Mutating a helical minibinder against bacteriohemerythrin

The target was bacteriohemerythrin from Geobacteraceae, possibly a single domain of the protein. The site was a largely helical surface with a hydrophobic middle and charged edges, and the binder was a two-helix design of 65 residues.

Target sequence: MLTQWRDDMATGSEAIDRQHQELLRRVDDLLKGAKSRRGAEEIGRLMWFLKKYVRWHFRDEEKLQLESGFPGYQAHKHQHEIFFREVLRLESLHTEQGDNTLMIVAVITAMCEWLRSHFNKLDKEFIDYLKATGQDQGSGGSDGHGNDNGNGELH

Starting binder: MKMTEKEQLKELLKKAEKIDEELKDDYKEFEENGDNPGAVFFKYLIKILDKAIKLAEEEIKELEQ

Predicted complex (target, then binder):
């Protein structure tokens, strides 16, 4: 019961963490592929992946927001729709201008800028809501902060 | 008069470097607050953007030969 209850009650914070990690892993895999191939041919694959994965990610986020009663759901959904339209616009530019280093850098820069803004504004609001309503169920703070944080390599 | 590819790439590099600085600030904030998944997220964005910056720098050098 307690183990099952913790899994269910961690849906907000832990589920967001898994989605963030999956998104980052998929983006990193794409960039590893772009690095190992001649870069000019990879933009189309990156755009296809971005369309597919962002829609999956947004759908799962919106589901969690609805299930939790998050009052900011509509605003988040609108921001997700705006970003998806931006992805389509970048895809059109790529079709017109072709694959080159300028396009690779432009697409990656735009993606990083938007993902930064999205996570800083929208995900923080949702996480704060879950904490304020007790839906995050004792996230982190109750186990004493003894574990290594962010021990990944920064280079 | 249109900008050359080199000039466009240099402007894009400036933008990417600014965003890279902002991502590093975000990473530090999330790490200090104990938000490990958020810190990992920004760490990967920094890694991705650093690769794009290096590609731009290399292309600029080739265009300046």

At the start, the binder's first helix ran along the target from L102 to K124, making salt bridges with target E113 and R116. Its second helix covered nonpolar target residues, including L24, V27, I108, C112, L115 and F119, and placed two lysines by target D28. All structures and binding changes were predicted by computation, and none was checked by measurement. Each candidate was made by mutating the best design so far.

1. N to H at position 36 and E to Q at position 59 were predicted to be neutral. Position 36 had no stable contact in either form, and binder Q59 rested on target T101 as the glutamate had, so that contact apparently needed no negative charge. The starting design was kept.

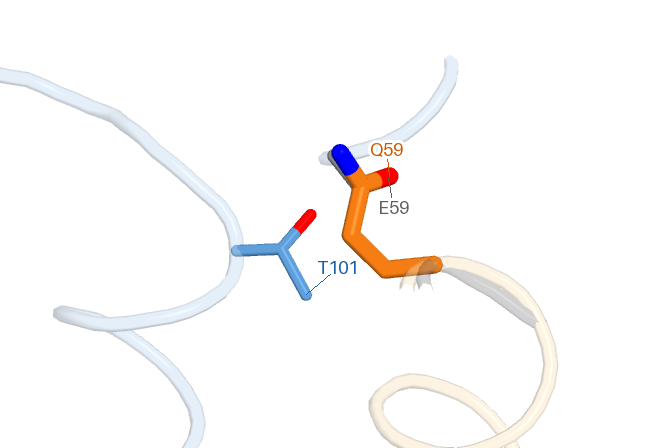
E to Q at position 59 near target T101, with the old binder overlaid on the new pose, the old side chain gray, the new one orange and the target blue. In every panel, a dashed line is a polar contact in that particular model; the text follows the consensus of the predictions, so the two can differ.

2. K to G at position 47 with L to T at position 55 left computed binding about level. Glycine gave up a salt bridge to target D28, and position 55 only grazed the target before and after. Binder K51 also paired with that aspartate, perhaps making one bridge dispensable.

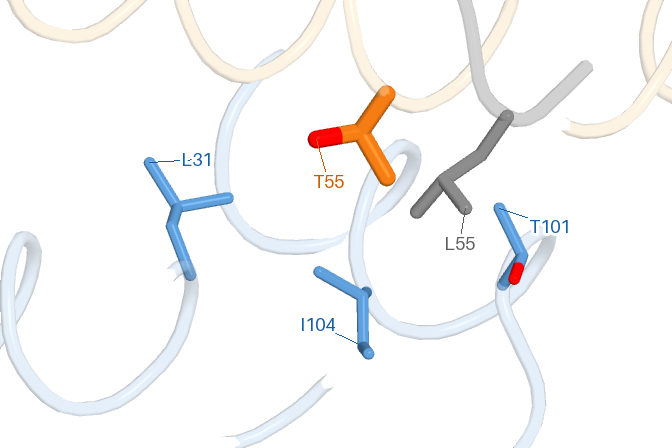
L to T at position 55, with target L31, T101 and I104.

3. L to F at position 9, Y to R at position 27, L to R at position 45 and L to F at position 49 gave a large predicted loss. No reliable pose emerged. Binder L45 had packed against target C112 and L115, so a charge in that nonpolar patch was a plausible cause, though the bulkier phenylalanines could have contributed.

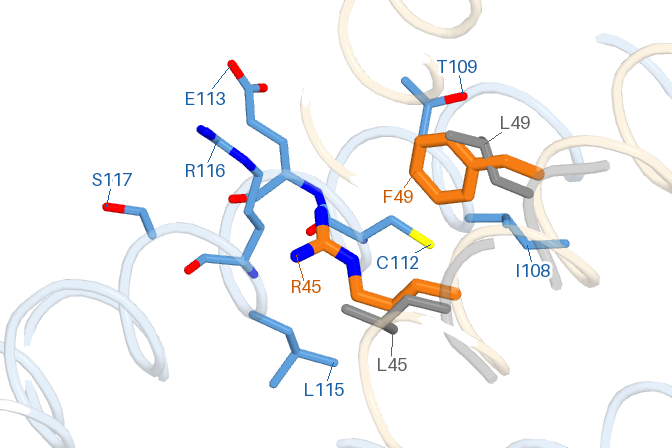
L to R at position 45 and L to F at position 49, overlaid on the earlier pose near target I108, C112, L115 and R116.

4. With I to V at position 19 and F to L at position 41, the prediction hardly moved. Binder L41 kept target F119 but lost L115, while binder V19 added target C112, and binder A16 and L49 reached target T109. The added packing may have offset the loss.

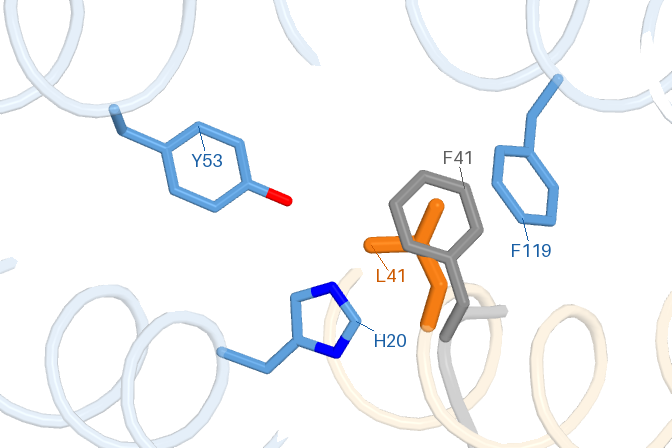
F to L at position 41, old binder overlaid on the new pose, with target H20, Y53 and F119.

5. Computed binding went down sharply with E to A at position 22, D to Y at position 26, F to D at position 41 and E to V at position 59. Both salt bridges to target R116 vanished, the pose shifted, and binder F42 came off that arginine. Binder D41 also lost the phenylalanine's packing on target L115 and F119. New contacts from binder Y26 apparently could not compensate.

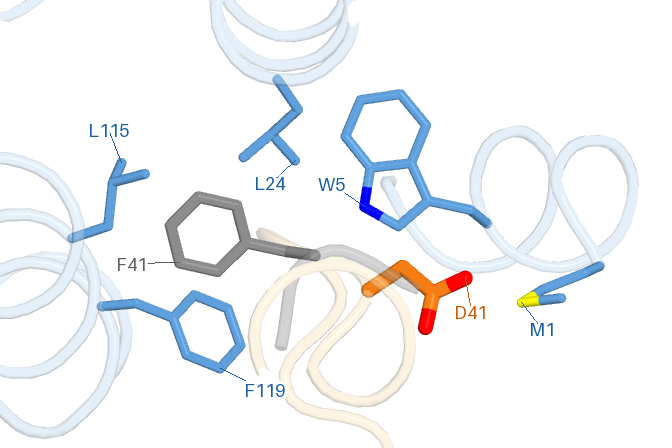
F to D at position 41, with target L24, L115 and F119.

6. F to H at position 41 and A to D at position 56 were expected to leave affinity much the same. In a shifted pose, binder H41 stayed on target F119 and hydrogen-bonded to target H20, while binder D56 still met target V105. A polar ring seemed able to stand in for phenylalanine.

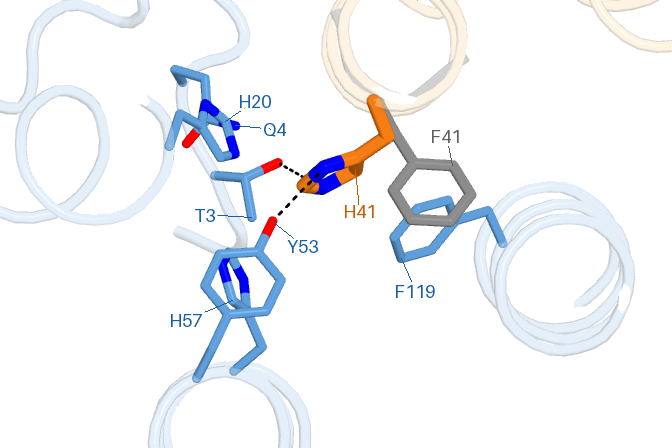
F to H at position 41, old binder overlaid on the new pose, with target H20, Y53, H57 and F119.

7. A candidate with K to Y at position 43, K to H at position 47, A to Y at position 52 and E to T at position 59 came out behind in the prediction. The tyrosines found nonpolar partners and binder T59 hydrogen-bonded to target T101, but the pose moved. Both salt bridges to target D28 were lost, with some packing on target V105 and T109, which probably outweighed the additions.

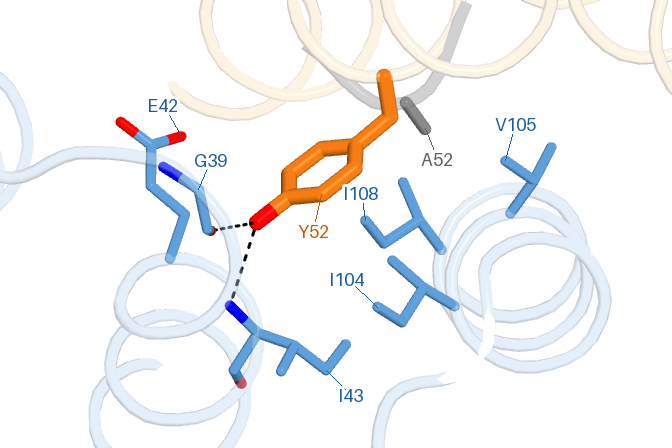
A to Y at position 52, old binder overlaid on the new pose, with target I104, V105 and I108.

8. I to S at position 19, Y to F at position 27, K to M at position 43 and A to V at position 52 made no clear predicted difference. Binder S19 traded packing for a hydrogen bond with target E113, and binder V52 added target V105. Against that, binder L12 and K15 lost their packing on target T109.

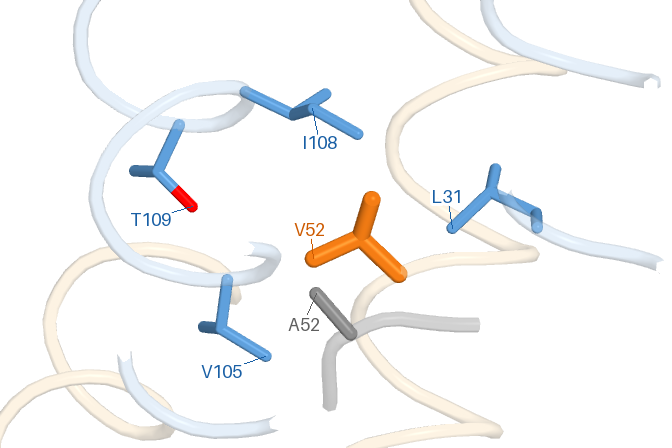
A to V at position 52, with target L31, V105, I108 and T109.

9. I to Q at position 19 plus G to T at position 34 came out even in the prediction. Binder Q19 hydrogen-bonded to the backbone of target T109, while binder L12 lost that residue, and the loop threonine made no lasting contact. Position 19 appeared to accept polar and nonpolar side chains alike.

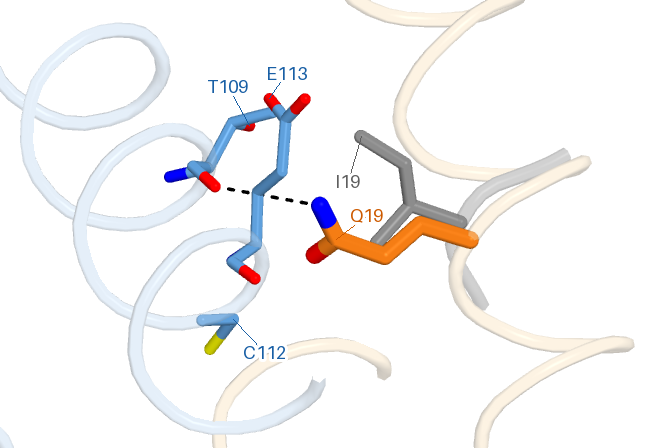
I to Q at position 19, with target T109, C112 and E113.

10. Computed binding held steady with F to I at position 41 and Y to F at position 44. As the pose shifted, the ring at position 44 moved from target L24 to H20 and L23. Binder I41 retained target F119, as leucine and histidine had.

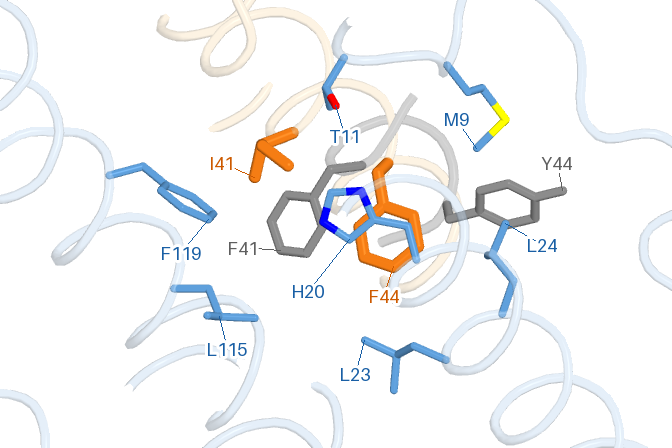
Y to F at position 44 and F to I at position 41, with target H20, L23, L24 and F119.

11. N to H at position 36 with L to Y at position 45 was predicted to be neutral. Binder Y45 kept target L115 but not C112, binder F41 lost target L115, and binder D26 lost its hydrogen bond to target N120. There seemed to be room for a large uncharged residue at position 45.

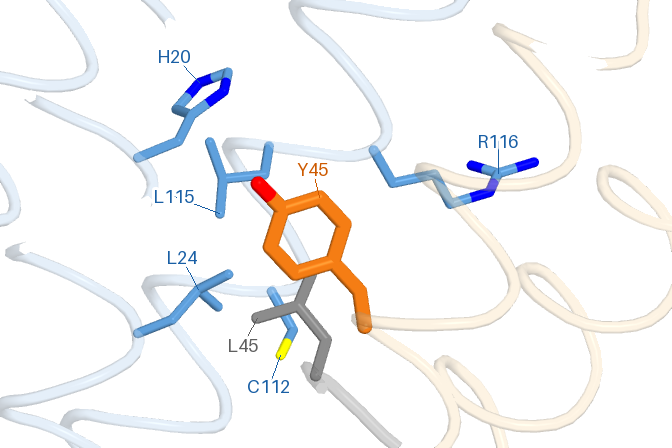
L to Y at position 45, with target L24, C112, L115 and R116.

12. L to I at position 12, F to P at position 42, L to Q at position 55 and A to L at position 56 were expected to reduce affinity greatly. The binder could not be placed with confidence. Proline removed a ring that had lain against target R116 and F119 and may have disrupted the second helix, although its effect was not isolated. The starting binder remained the best design so far.

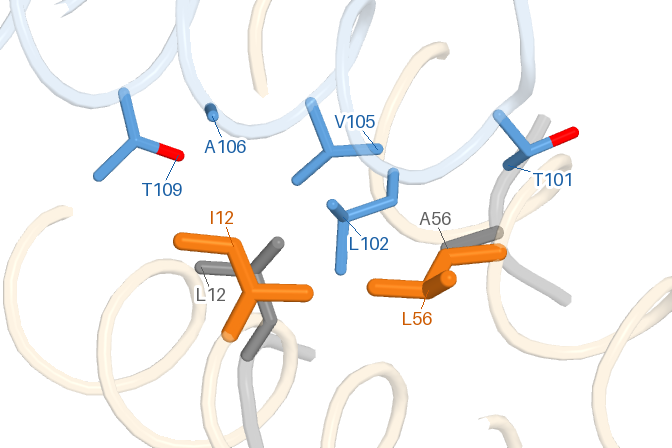
L to I at position 12 and A to L at position 56, with target L102, V105, A106 and T109.

13. V to G at position 40 and I to K at position 48 gave a predicted gain. Isoleucine had packed on target V27; in a shifted pose, binder K48 lay against target V27 and L31 and formed a salt bridge with D28. Binder K51 lost its bridge to that aspartate, while binder Y44 gained a hydrogen bond to it. Lysine's nonpolar stem and charged tip plausibly suited this border, though the glycine, itself without a stable contact, may have helped the shift. Both mutations were carried forward.

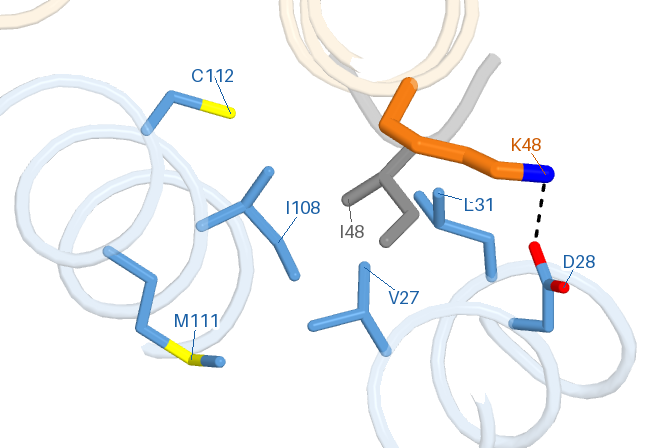
I to K at position 48, with target V27, D28, L31 and I108.

14. L to F at position 12, K to M at position 15, L to D at position 45 and E to R at position 58 were predicted to be strongly deleterious. No dependable pose was found. Position 45 again carried a charge where leucine had met target L115, but crowding near target V105 and A106, or removal of the salt bridge to target E113, could also have mattered.

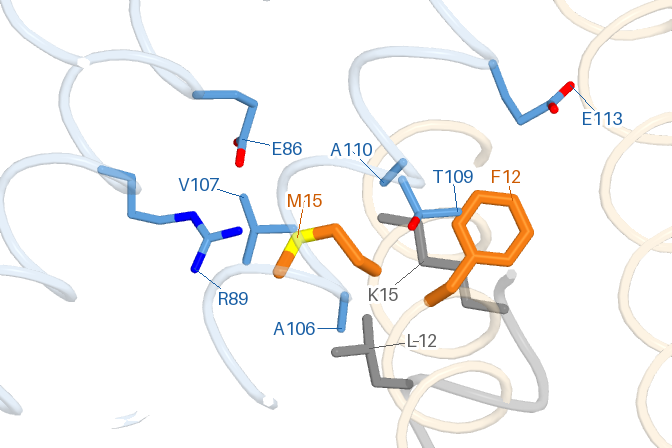
L to F at position 12 and K to M at position 15, with target A106, T109 and E113.

15. K to L at position 15 and E to N at position 62 brought no predicted gain or loss. Binder L15 kept the packing on target T109 without the salt bridge to E113, suggesting that the bridge was not essential. Position 62 had no persistent partner in either form. Neither mutation was kept.

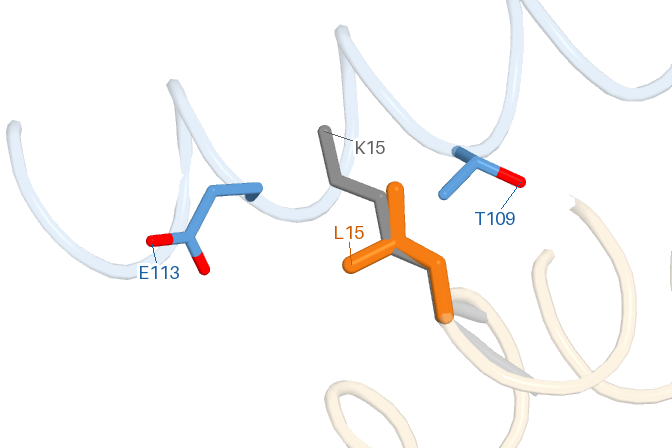
K to L at position 15, with target T109 and E113.

16. A candidate with E to K at position 22, Y to F at position 27, Y to R at position 44 and E to R at position 59 came out ahead in the prediction. The mutated residues' contacts did not explain this: binder K22 put a like charge beside target R116 in place of a salt bridge, and binder R44 kept target L24 but lost the tyrosine's hydrogen bonds. New packing of binder F30, P37 and F41 on target F119, M9 and A10, respectively, may have helped. This became the best design so far.

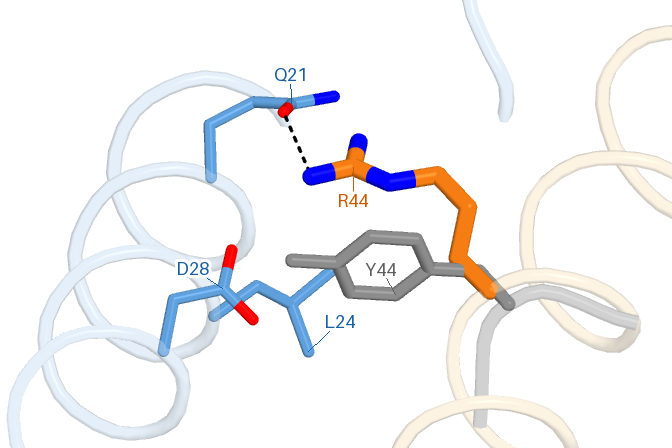
Y to R at position 44, with target Q21, L24 and D28.

17. L to V at position 9 and N to Y at position 36 were expected to enhance affinity. Binder V9 held target L102 as leucine had, and binder Y36 only brushed target W5. Elsewhere, binder F27 settled on target W5 and binder D26 packed on target R116, while contacts with target D8 and T109 were lost. Aromatic packing on the tryptophan was one possible reason. Both mutations were carried forward.

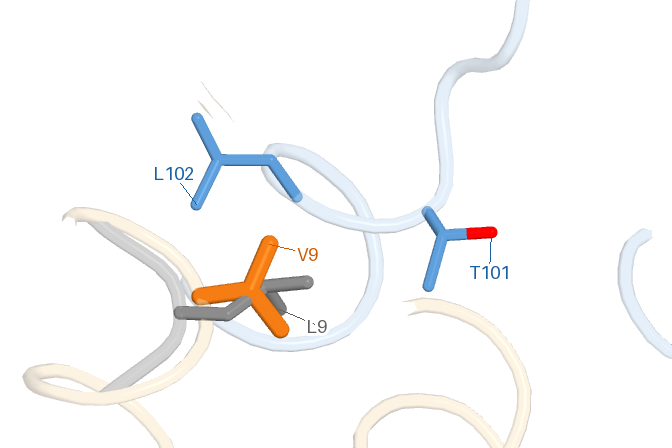
L to V at position 9, with target T101 and L102.

18. F to Y at position 30 and E to L at position 62 left computed binding essentially unchanged. Binder Y30 stayed on target F119 and added a hydrogen bond to N120, while binder L45 lost some packing. Position 62 shed both a salt bridge with target R37 and a like-charge approach to target D99, effects that may have cancelled. The candidate was set aside.

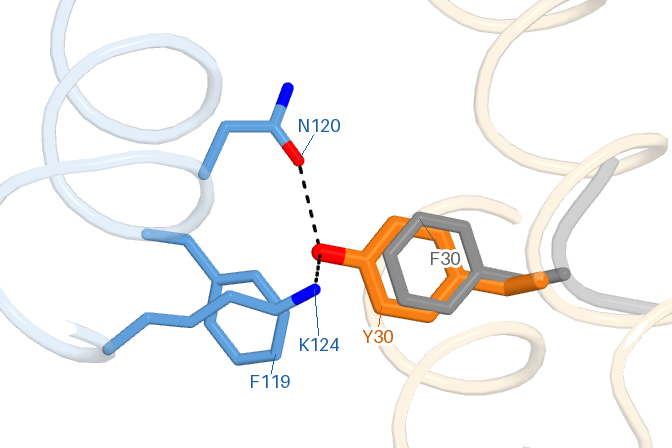
F to Y at position 30, with target F119, N120 and K124.

19. K to D at position 28 and Y to F at position 36 were neutral in the prediction. Neither new residue had a stable target contact, consistent with peripheral positions, and binder L45 lost target R116 at little apparent cost. These mutations were not kept.

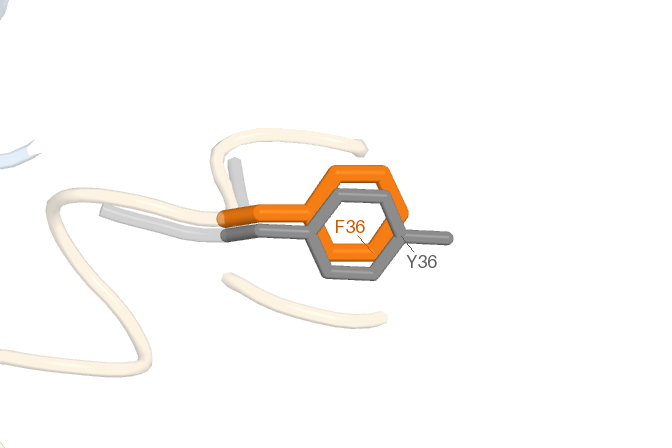
Y to F at position 36, with no target residue near enough to draw.

The best design overall was candidate 17, which combined its mutations with those of candidates 13 and 16 and came out far ahead of the start in the prediction, with a confidently modelled interface.

Final binder: MKMTEKEQVKELLKKAEKIDEKLKDDFKEFEENGDYPGAGFFKRLIKKLDKAIKLAEERIKELEQ

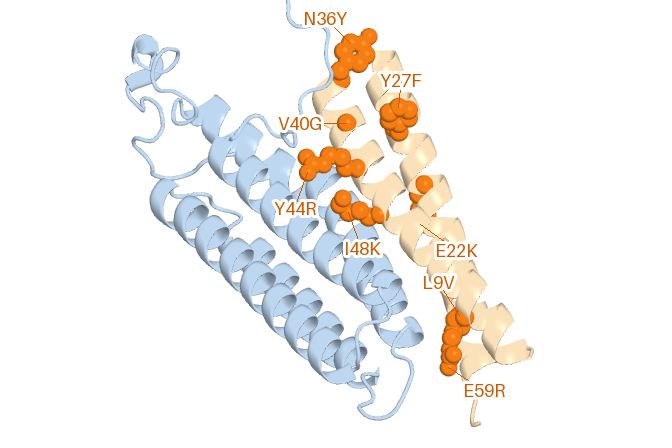
The whole final complex, with the target pale blue, the binder pale orange and side chains that differ from the start as orange spheres.

For this target, the predictions favored two intact helices with a nonpolar central face. Binder F41, F42 and L45 covered the patch around target L115 and F119, while binder V9, L12, A52 and A56 lined the stretch from target L102 to I108. Position 41 also accepted leucine, isoleucine or histidine, all of which kept target F119, and position 45 accepted tyrosine.

At the edges, the favored design had lysine at position 48 spanning target V27, L31 and D28, aspartate at position 26 paired with target R116, arginine at position 59 paired with target D99, and phenylalanine at position 27 against target W5. Mutations always came in groups, so individual contributions remained inferences. Positions 15 and 19 were permissive.

The predictions disfavored candidates with a charge at position 45, aspartate at position 41 or proline at position 42, and those that lost both salt bridges to either target D28 or target R116.